# Shaping a minibinder against a thiamine pyrophosphate enzyme

Target sequence: MDIARYSISATCAAAALQRNRVDHVVTVPDWVQLALHDRLNKGVDGIAVISCSNENQVVTVAAGLTIGGKRPLVMMQNQGLYNCFNTLRAISLDARIPMVFMVGQFGREFENIGRPAIQSRRTMVRIAEPFLRAVDVPFYCLDMEADMAKMDVAFEQAEAERTAVVLLVSAPMAWR

Starting binder sequence: MKELTLEEYIKELKEDYDDVTVSVDLFEGYVVIIVYDKDGDPVDQFLGNPLEKDEDGNIIATLFNGDGLVVKVRLK

The predicted pose of the binder on its target:
């Protein structure tokens, strides 16, 4: 198995953020997406990084930015998505503030990368897709670099439907 | 896939990179390794499978990074 096939480079991800006119990344620490965090902290033109102490704060800060006419991307890990879901529900599902989440599938065992997440030995990985389906939150899986085009779809859909859209990052990002 | 001790692998990483610090953490039962350059910036990262035991009782971590490197290490 060639796991490199499933890892998205920080370069590709940063380009997708710029292409989508993201002006802020609102985030908590994220092991899966560490390479992108490093790239953002070193500076990507037009993008400011706001680090929060928890995922609920991330969602509320992103909501304020959106109301203020800014275009944030929210970054966190799968357990953070579960932790902040009530805030996501209130802001994006009820108040209909569009929001795009980029969520790392932390805890995913090596043998599951490239296979259906529902087959993972780890609850935090297995439940992400069924949970999002059950609560009517659209999502896309980012399993390889070509899938970064799904970020474009996610922003269009979030705006058109005035809802949350989640991008699930399958494997640790590459420093390329 | 390599099989060596965690200490041997840390030494190998320090030899493969110039002037780096290697951080090892155990987070939620997973080994996480981060390689930092001299300025404190991360330049590589390994995430691990859940810890396992081999037939001899050794604690084993399978580690992988975003560039497709896979290594198996013993923790004791």
């Amino acid at each position: 198995m060639d796991i490199a096939r499933y890892s998205i480079s920080a370069t590709c991800a940063a380009a997708a953020l710029q292409r989508n006119r993201v002006d802020h990344v609102v985030t908590v620490p994220d092991w899966v997406q560490l390479a992108l965090h490093d790239r953002l902290n070193k500076g990507v033109d037009g993008i400011a990084v706001i680090s929060c102490s928890n995922e609920n704060q991330v969602v509320t800060v992103a909501a304020g930015l959106t109301i203020g006419g800014k275009r944030p991307l929210v970054m966190m890990q799968n357990q953070g998505l579960y932790n902040c879901f009530n805030t996501l529900r209130a802001i994006s599902l009820d108040a209909r503030i569009p929001m795009v989440f980029m969520v790392g599938q932390f805890g995913r065992e090596f043998e599951n990368i490239g296979r259906p997440a529902i087959q993972s030995r780890r609850t935090m990985v297995r439940i992400a897709e069924p949970f999002l389906r059950a609560v009517d939150v659209p999502f896309y899986c980012l399993d390889m670099e070509a899938d970064m085009a799904k970020m474009d779809v996610a922003f269009e859909q979030a705006e058109a439907e005035r809802t949350a859209v989640v991008l699930l990052v399958s494997a640790p990002m590459a420093w390329r | 896939m390599k099989e060596l001790t965690l200490e041997e692998y840390i030494k190998e990483l320090k030899e493969d990179y110039d002037d780096v610090t290697v951080s090892v953490d155990l987070f939620e039962g997973y080994v996480v390794i981060i390689v930092y350059d001299k300025d404190g910036d991360p330049v590589d990262q390994f995430l691990g499978n859940p810890l396992e035991k081999d037939e001899d009782g050794n604690i084993i971590a399978t580690l992988f990074n975003g560039d497709g490197l896979v290594v198996k290490v013993r923790l004791k």

The target is a thiamine pyrophosphate enzyme N-terminal TPP-binding domain-containing protein from Betaproteobacteria, and its sequence may represent a single domain. The site combines hydrophobic target residues, including Trp31, Leu34, Phe106, Phe110 and Trp175, with charged ones such as Glu109, Glu111, Arg121 and Arg122. The 76-residue binder meets them with its strands and loops.

Every structure and binding outcome here comes from computation rather than experiment. Each design is made from and compared with the reference, the best design so far, which is initially the starting binder. All substitutions are in the binder.

## Valine 70 to arginine

Would valine 70 to arginine hurt the binder's grip on the target?

No, predicted binding holds steady, and the reference stays as it is. Both side chains rest against target Phe110 from this strand position. Arginine's hydrocarbon stem may stand in for valine.

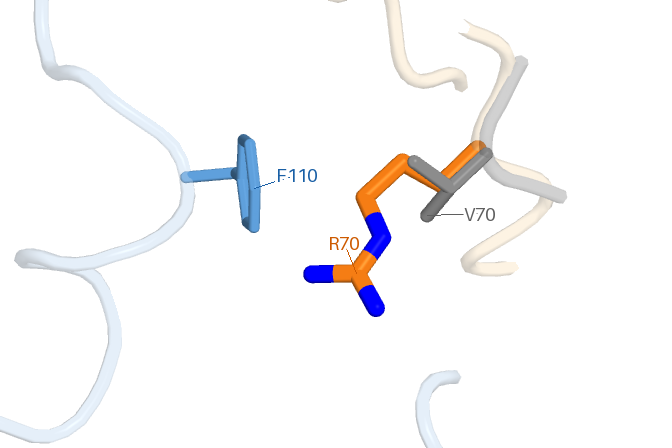
Valine 70 to arginine beside target Phe110, with the old side chain gray, the new one orange and target residues blue. The close-ups each come from a single predicted structure, whose polar contacts are dashed; the text counts only contacts that most of the models share.

## Valine 32 to phenylalanine, asparagine 65 to tryptophan

Is valine 32 to phenylalanine, with asparagine 65 to tryptophan, expected to enhance or reduce affinity?

It is expected to reduce it, and the pair is dropped. In the reference's strands, binder Val32 lies against target Trp31, while binder Asn65 only grazes target Ile3. The new design cannot be placed reliably on the target. Added bulk may spoil the fit, but neither substitution can be singled out.

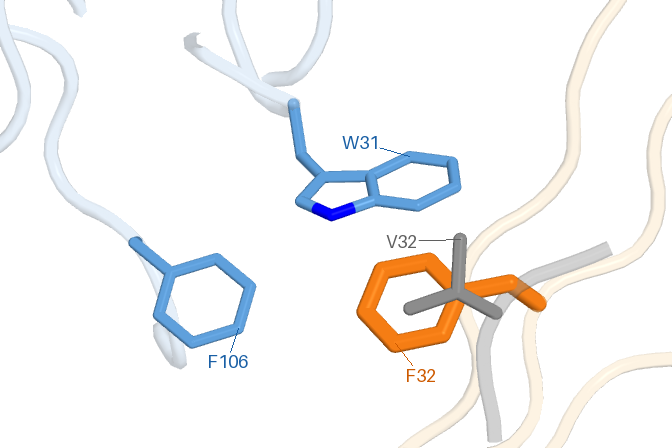
Valine 32 to phenylalanine, with target Trp31 and Phe106.

## Asparagine 49 to proline, glycine 66 to proline

Do asparagine 49 to proline and glycine 66 to proline compromise binding relative to the reference?

Yes, severely in the prediction, so neither is kept. Both original loop residues make hydrogen bonds: binder Asn49 to target Glu111 and the Phe110 backbone, and the backbone of binder Gly66 to target Ser7. Proline restricts the backbone and lacks an amide hydrogen, which could disrupt either loop, though there is no dependable model of this complex to check.

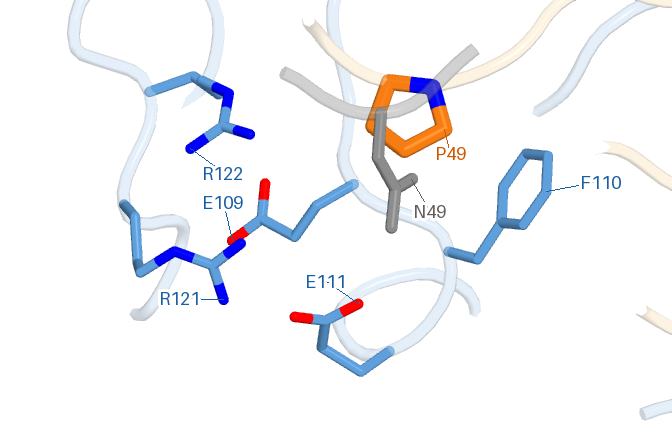
Asparagine 49 to proline, with target Glu109, Phe110, Glu111, Arg121 and Arg122.

## Proline 42 to glutamine

Does proline 42 to glutamine make a stronger binder?

No, it is predicted to be far weaker, and proline stays. Binder Pro42 sits in a loop against target Asp38 and Trp175, with a backbone hydrogen bond to the latter. The glutamine design's placement is uncertain, but proline's ring plausibly supplies both a compact contact surface and a useful loop shape.

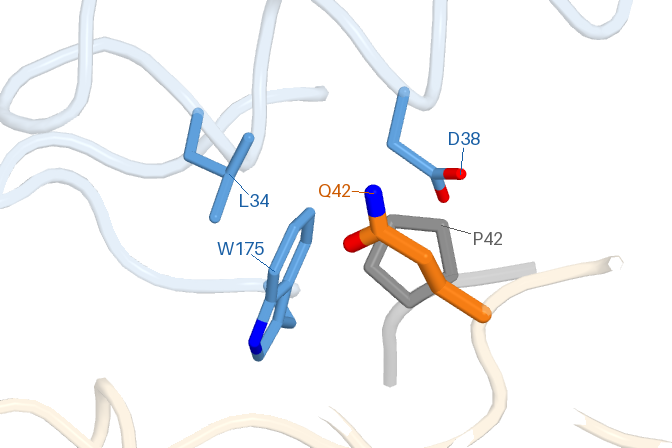
Proline 42 to glutamine, with target Leu34, Asp38 and Trp175.

## Leucine 47 to phenylalanine

How does leucine 47 to phenylalanine alter the interaction?

Its predicted strength is about the same, so leucine remains. On its strand, binder Leu47 contacts target Val32 and Pro172. Phenylalanine keeps the Pro172 contact but trades target Val32 for Trp31 and Phe106. Nearby hydrogen bonds also rearrange, and the gains and losses may cancel.

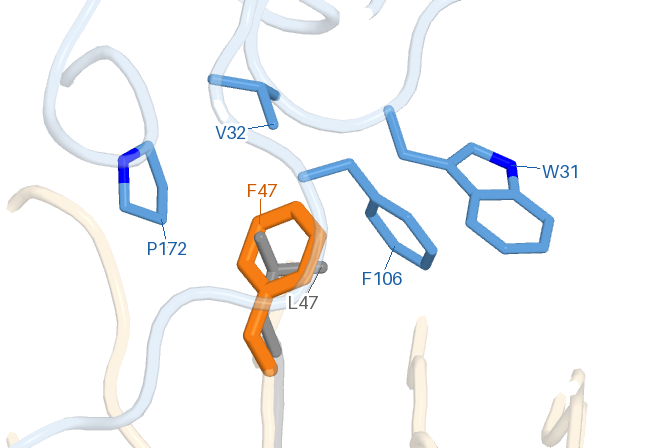
Leucine 47 to phenylalanine, with target Trp31, Val32, Phe106 and Pro172.

## Phenylalanine 64 to leucine, asparagine 65 to valine

Can I order phenylalanine 64 to leucine with asparagine 65 to valine without worrying about losing binding?

No, binding is predicted to drop, and the reference stands. Binder Phe64 reaches from a strand into a hydrophobic patch formed by target Ile3, Phe110, Ile113 and Pro172. Leucine may fill it less well. However, the new complex is uncertain, and position 65 could share the blame.

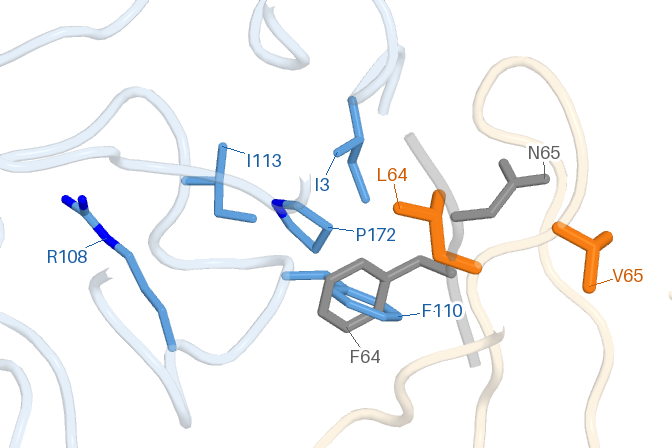
Phenylalanine 64 to leucine and asparagine 65 to valine, with target Ile3, Phe110, Ile113 and Pro172.

## Glutamine 45 to asparagine

Would glutamine 45 to asparagine hurt the binder's grip?

No, it is predicted to improve it, and this design becomes the reference. Both strand residues hydrogen-bond to the backbone of target Trp31 and contact target Leu34 and Trp175. Asparagine, one carbon shorter, gives up packing against Trp31 but adds a hydrogen bond to Trp175, while binder Pro42 loses its own.

Binder Leu47 now reaches target Trp31 and Phe106, although binder Glu52 loses its salt bridge to target Arg121. The shorter amide may let the strand settle more snugly.

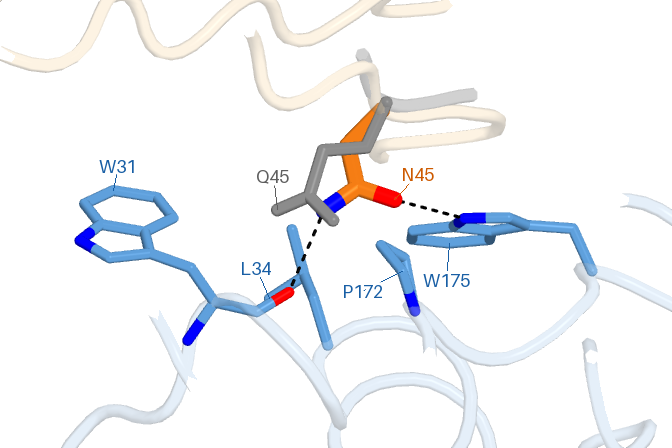
Glutamine 45 to asparagine, with target Trp31, Leu34, Pro172 and Trp175.

## Glycine 48 to valine, proline 50 to aspartate

Is glycine 48 to valine, with proline 50 to aspartate, expected to enhance or reduce affinity?

It is expected to do neither, and the pair is not carried forward. Binder Pro50 leans on target Arg122, whereas aspartate forms salt bridges with both Arg121 and Arg122. Binder strand position 48 makes only glancing contact before and after. The charge pairing may be offset by the cost of shedding water, or by the valine.

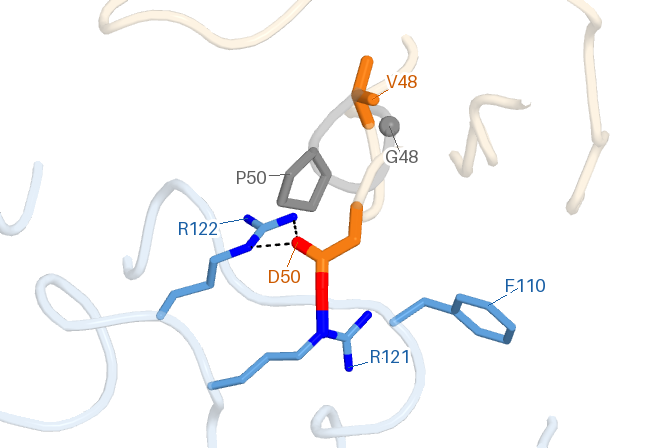
Proline 50 to aspartate and glycine 48 to valine, with target Phe110, Arg121 and Arg122.

## Asparagine 45 to leucine, glycine 48 to tryptophan

Do asparagine 45 to leucine and glycine 48 to tryptophan compromise binding?

Yes, predicted binding weakens, and both are discarded. Leucine contacts target Trp31, Leu34 and Trp175 but cannot make asparagine's side-chain hydrogen bonds. The new tryptophan merely brushes target Arg122, and the binder shifts. Lost polar bonds, added bulk or both could be responsible.

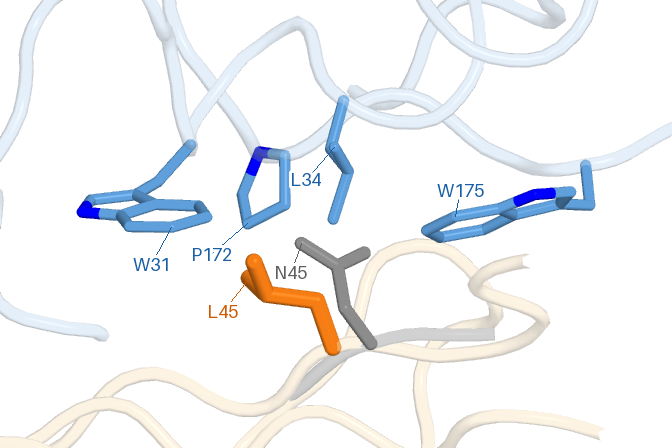
Asparagine 45 to leucine, with target Trp31, Leu34, Pro172 and Trp175.

## Phenylalanine 27 to tryptophan

Does phenylalanine 27 to tryptophan make a stronger binder?

No, it is predicted to bind about as well, so phenylalanine stays. Either ring on this strand meets target Trp31 and Phe106, suggesting that the smaller one suffices. A new hydrogen bond from binder Glu28 to target Gln79 brings no evident benefit.

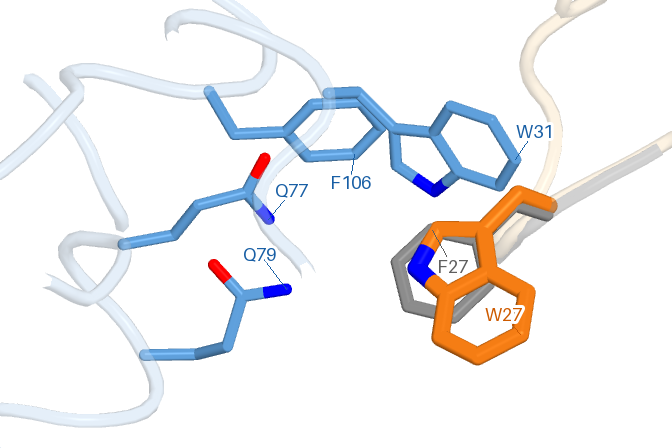
Phenylalanine 27 to tryptophan, with target Trp31, Gln77, Gln79 and Phe106.

## Asparagine 49 to leucine, proline 50 to aspartate

How do asparagine 49 to leucine and proline 50 to aspartate alter the interaction?

The modelled interaction is diminished, and the reference is unchanged. The binder shifts, placing its Leu49 against target Phe106, Gly107 and Arg108, without asparagine's hydrogen bonds to target Phe110 and Glu111. Binder Asp50 pairs with target Arg121 but also approaches the like-charged Glu111. A nonpolar side chain may be a poor match for this target loop's polar backbone.

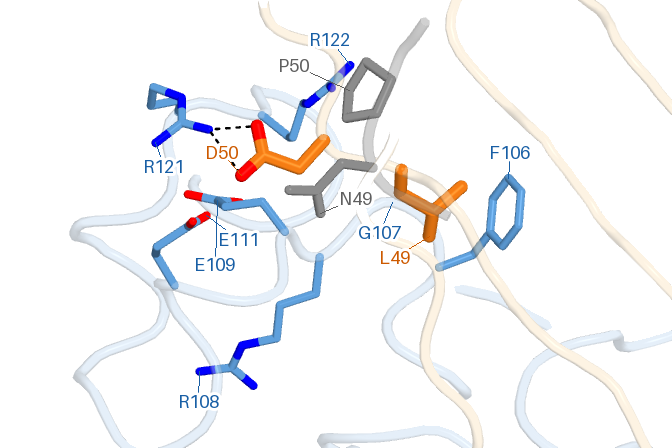
Asparagine 49 to leucine and proline 50 to aspartate, with target Phe106 through Glu109, Glu111, Arg121 and Arg122.

## Glycine 48 to tyrosine

Can I order glycine 48 to tyrosine without worrying about losing binding?

No, binding is expected to drop, so glycine remains. Binder Gly48 just skims target Phe110, and tyrosine finds no consistent partner. The contacts do not explain the loss.

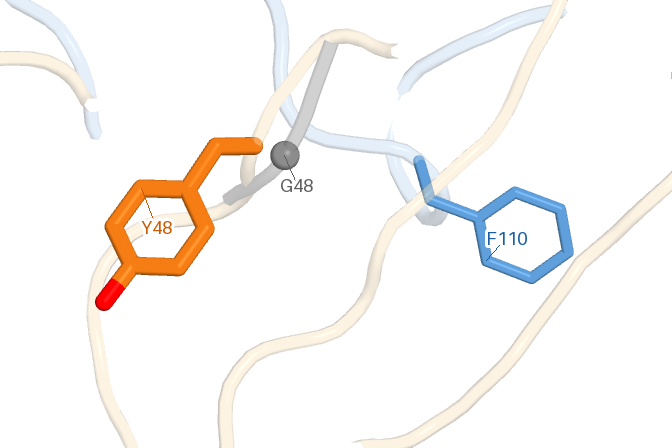
Glycine 48 to tyrosine, with target Phe110.

## Phenylalanine 27 to tyrosine

Would phenylalanine 27 to tyrosine hurt the binder's grip?

No, computed binding holds steady, and the reference is retained. Tyrosine preserves the ring contacts with target Trp31 and Phe106, and both it and binder Glu28 gain hydrogen bonds to target Gln79. These may do little more than replace bonds to water.

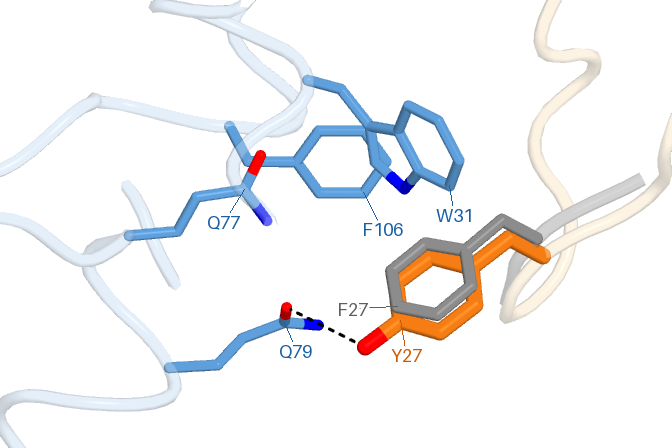
Phenylalanine 27 to tyrosine, with target Trp31, Gln77, Gln79 and Phe106.

## Asparagine 49 to serine, proline 50 to aspartate

Is asparagine 49 to serine, with proline 50 to aspartate, expected to enhance or reduce affinity?

It is expected to enhance it greatly, and this design becomes the reference. The binder shifts, and its Ser49 hydrogen-bonds to the backbone of target Gly107 and Glu109, replacing asparagine's bonds to target Phe110 and Glu111. Serine also nestles against target Arg122. Binder Asp50 forms a salt bridge with target Arg121, despite lying near Glu111. Elsewhere, binder Tyr30 gains contact with target Met124, and binder Val32 with target Phe106.

The earlier Leu49 and Asp50 design differs only at position 49, so serine clearly outperforms leucine here, probably because its small hydroxyl group fits close to the target backbone. Serine is not tested without aspartate, so the gain over the previous reference belongs to the pair.

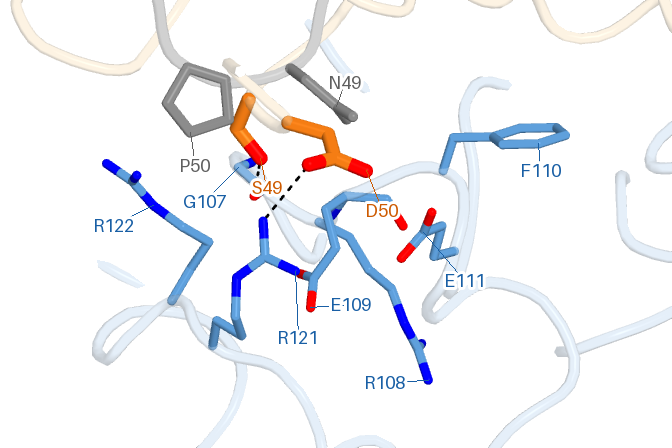
Asparagine 49 to serine and proline 50 to aspartate, with target Gly107 through Glu111, Arg121 and Arg122.

## Glycine 48 to serine

Does glycine 48 to serine compromise binding relative to the new reference?

Yes, predicted binding is weaker, and glycine is kept. Neither residue holds a lasting contact with the target. Binder Ser49 loses its contact with target Arg122, which instead pairs with binder Asp50. The cost may therefore be indirect, through the shape of the adjoining loop.

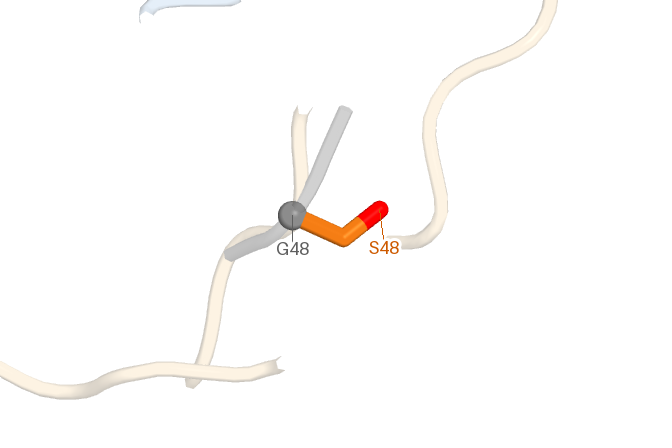
Glycine 48 to serine, with no target residue near enough to draw.

## Phenylalanine 27 to tyrosine, glycine 48 to serine

Do phenylalanine 27 to tyrosine and glycine 48 to serine together make a stronger binder?

No, the design is predicted to be far weaker and is set aside. Binder Phe27 has no stable target contact in this reference, whereas tyrosine reaches target Trp31 and Phe106. Binder Ser48 again finds no partner, Ser49 loses target Arg122, and binder Pro42 loses target Leu34. The drop exceeds that with Ser48 alone, suggesting that the previously harmless tyrosine carries a cost in this setting.

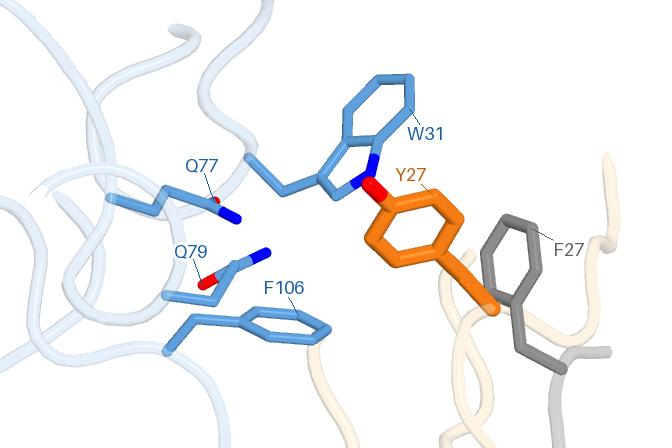
Phenylalanine 27 to tyrosine, with the old binder laid onto the new pose beside target Trp31, Gln77, Gln79 and Phe106.

## What this target wants from a binder

The best design carries glutamine 45 to asparagine, asparagine 49 to serine and proline 50 to aspartate. Its interface is confidently modelled, and its predicted binding is far better than the starting binder's.

Final sequence: MKELTLEEYIKELKEDYDDVTVSVDLFEGYVVIIVYDKDGDPVDNFLGSDLEKDEDGNIIATLFNGDGLVVKVRLK

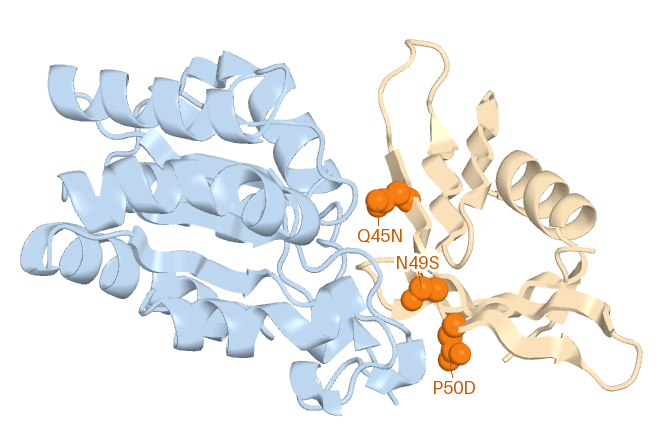
The whole final complex, with the target pale blue, the binder pale orange and side chains that differ from the start as orange spheres.

The predictions favor short polar side chains that reach the target's backbone: binder Asn45 at target Trp31, and binder Ser49 at target Gly107 and Glu109, accompanied by Asp50 facing target Arg121.

Around these, they favor keeping the hydrophobic contacts: binder Pro42 against target Trp175, leucine or phenylalanine at binder position 47, and probably the Phe64 ring in the patch around target Phe110. Binder Tyr30 and Val32 cover target Phe106, and binder Asp67 pairs with target Arg176, though their individual contributions are untested. Binder position 70 tolerates arginine in the starting design, while tolerance for other aromatics at 27 appears to depend on context.

The predictions argue against glutamine at binder position 42 and for keeping glycine at 48. They also disfavor designs with leucine at 45 or 49, prolines at 49 and 66, or large aromatics at 32 and 65, although that evidence comes from paired substitutions.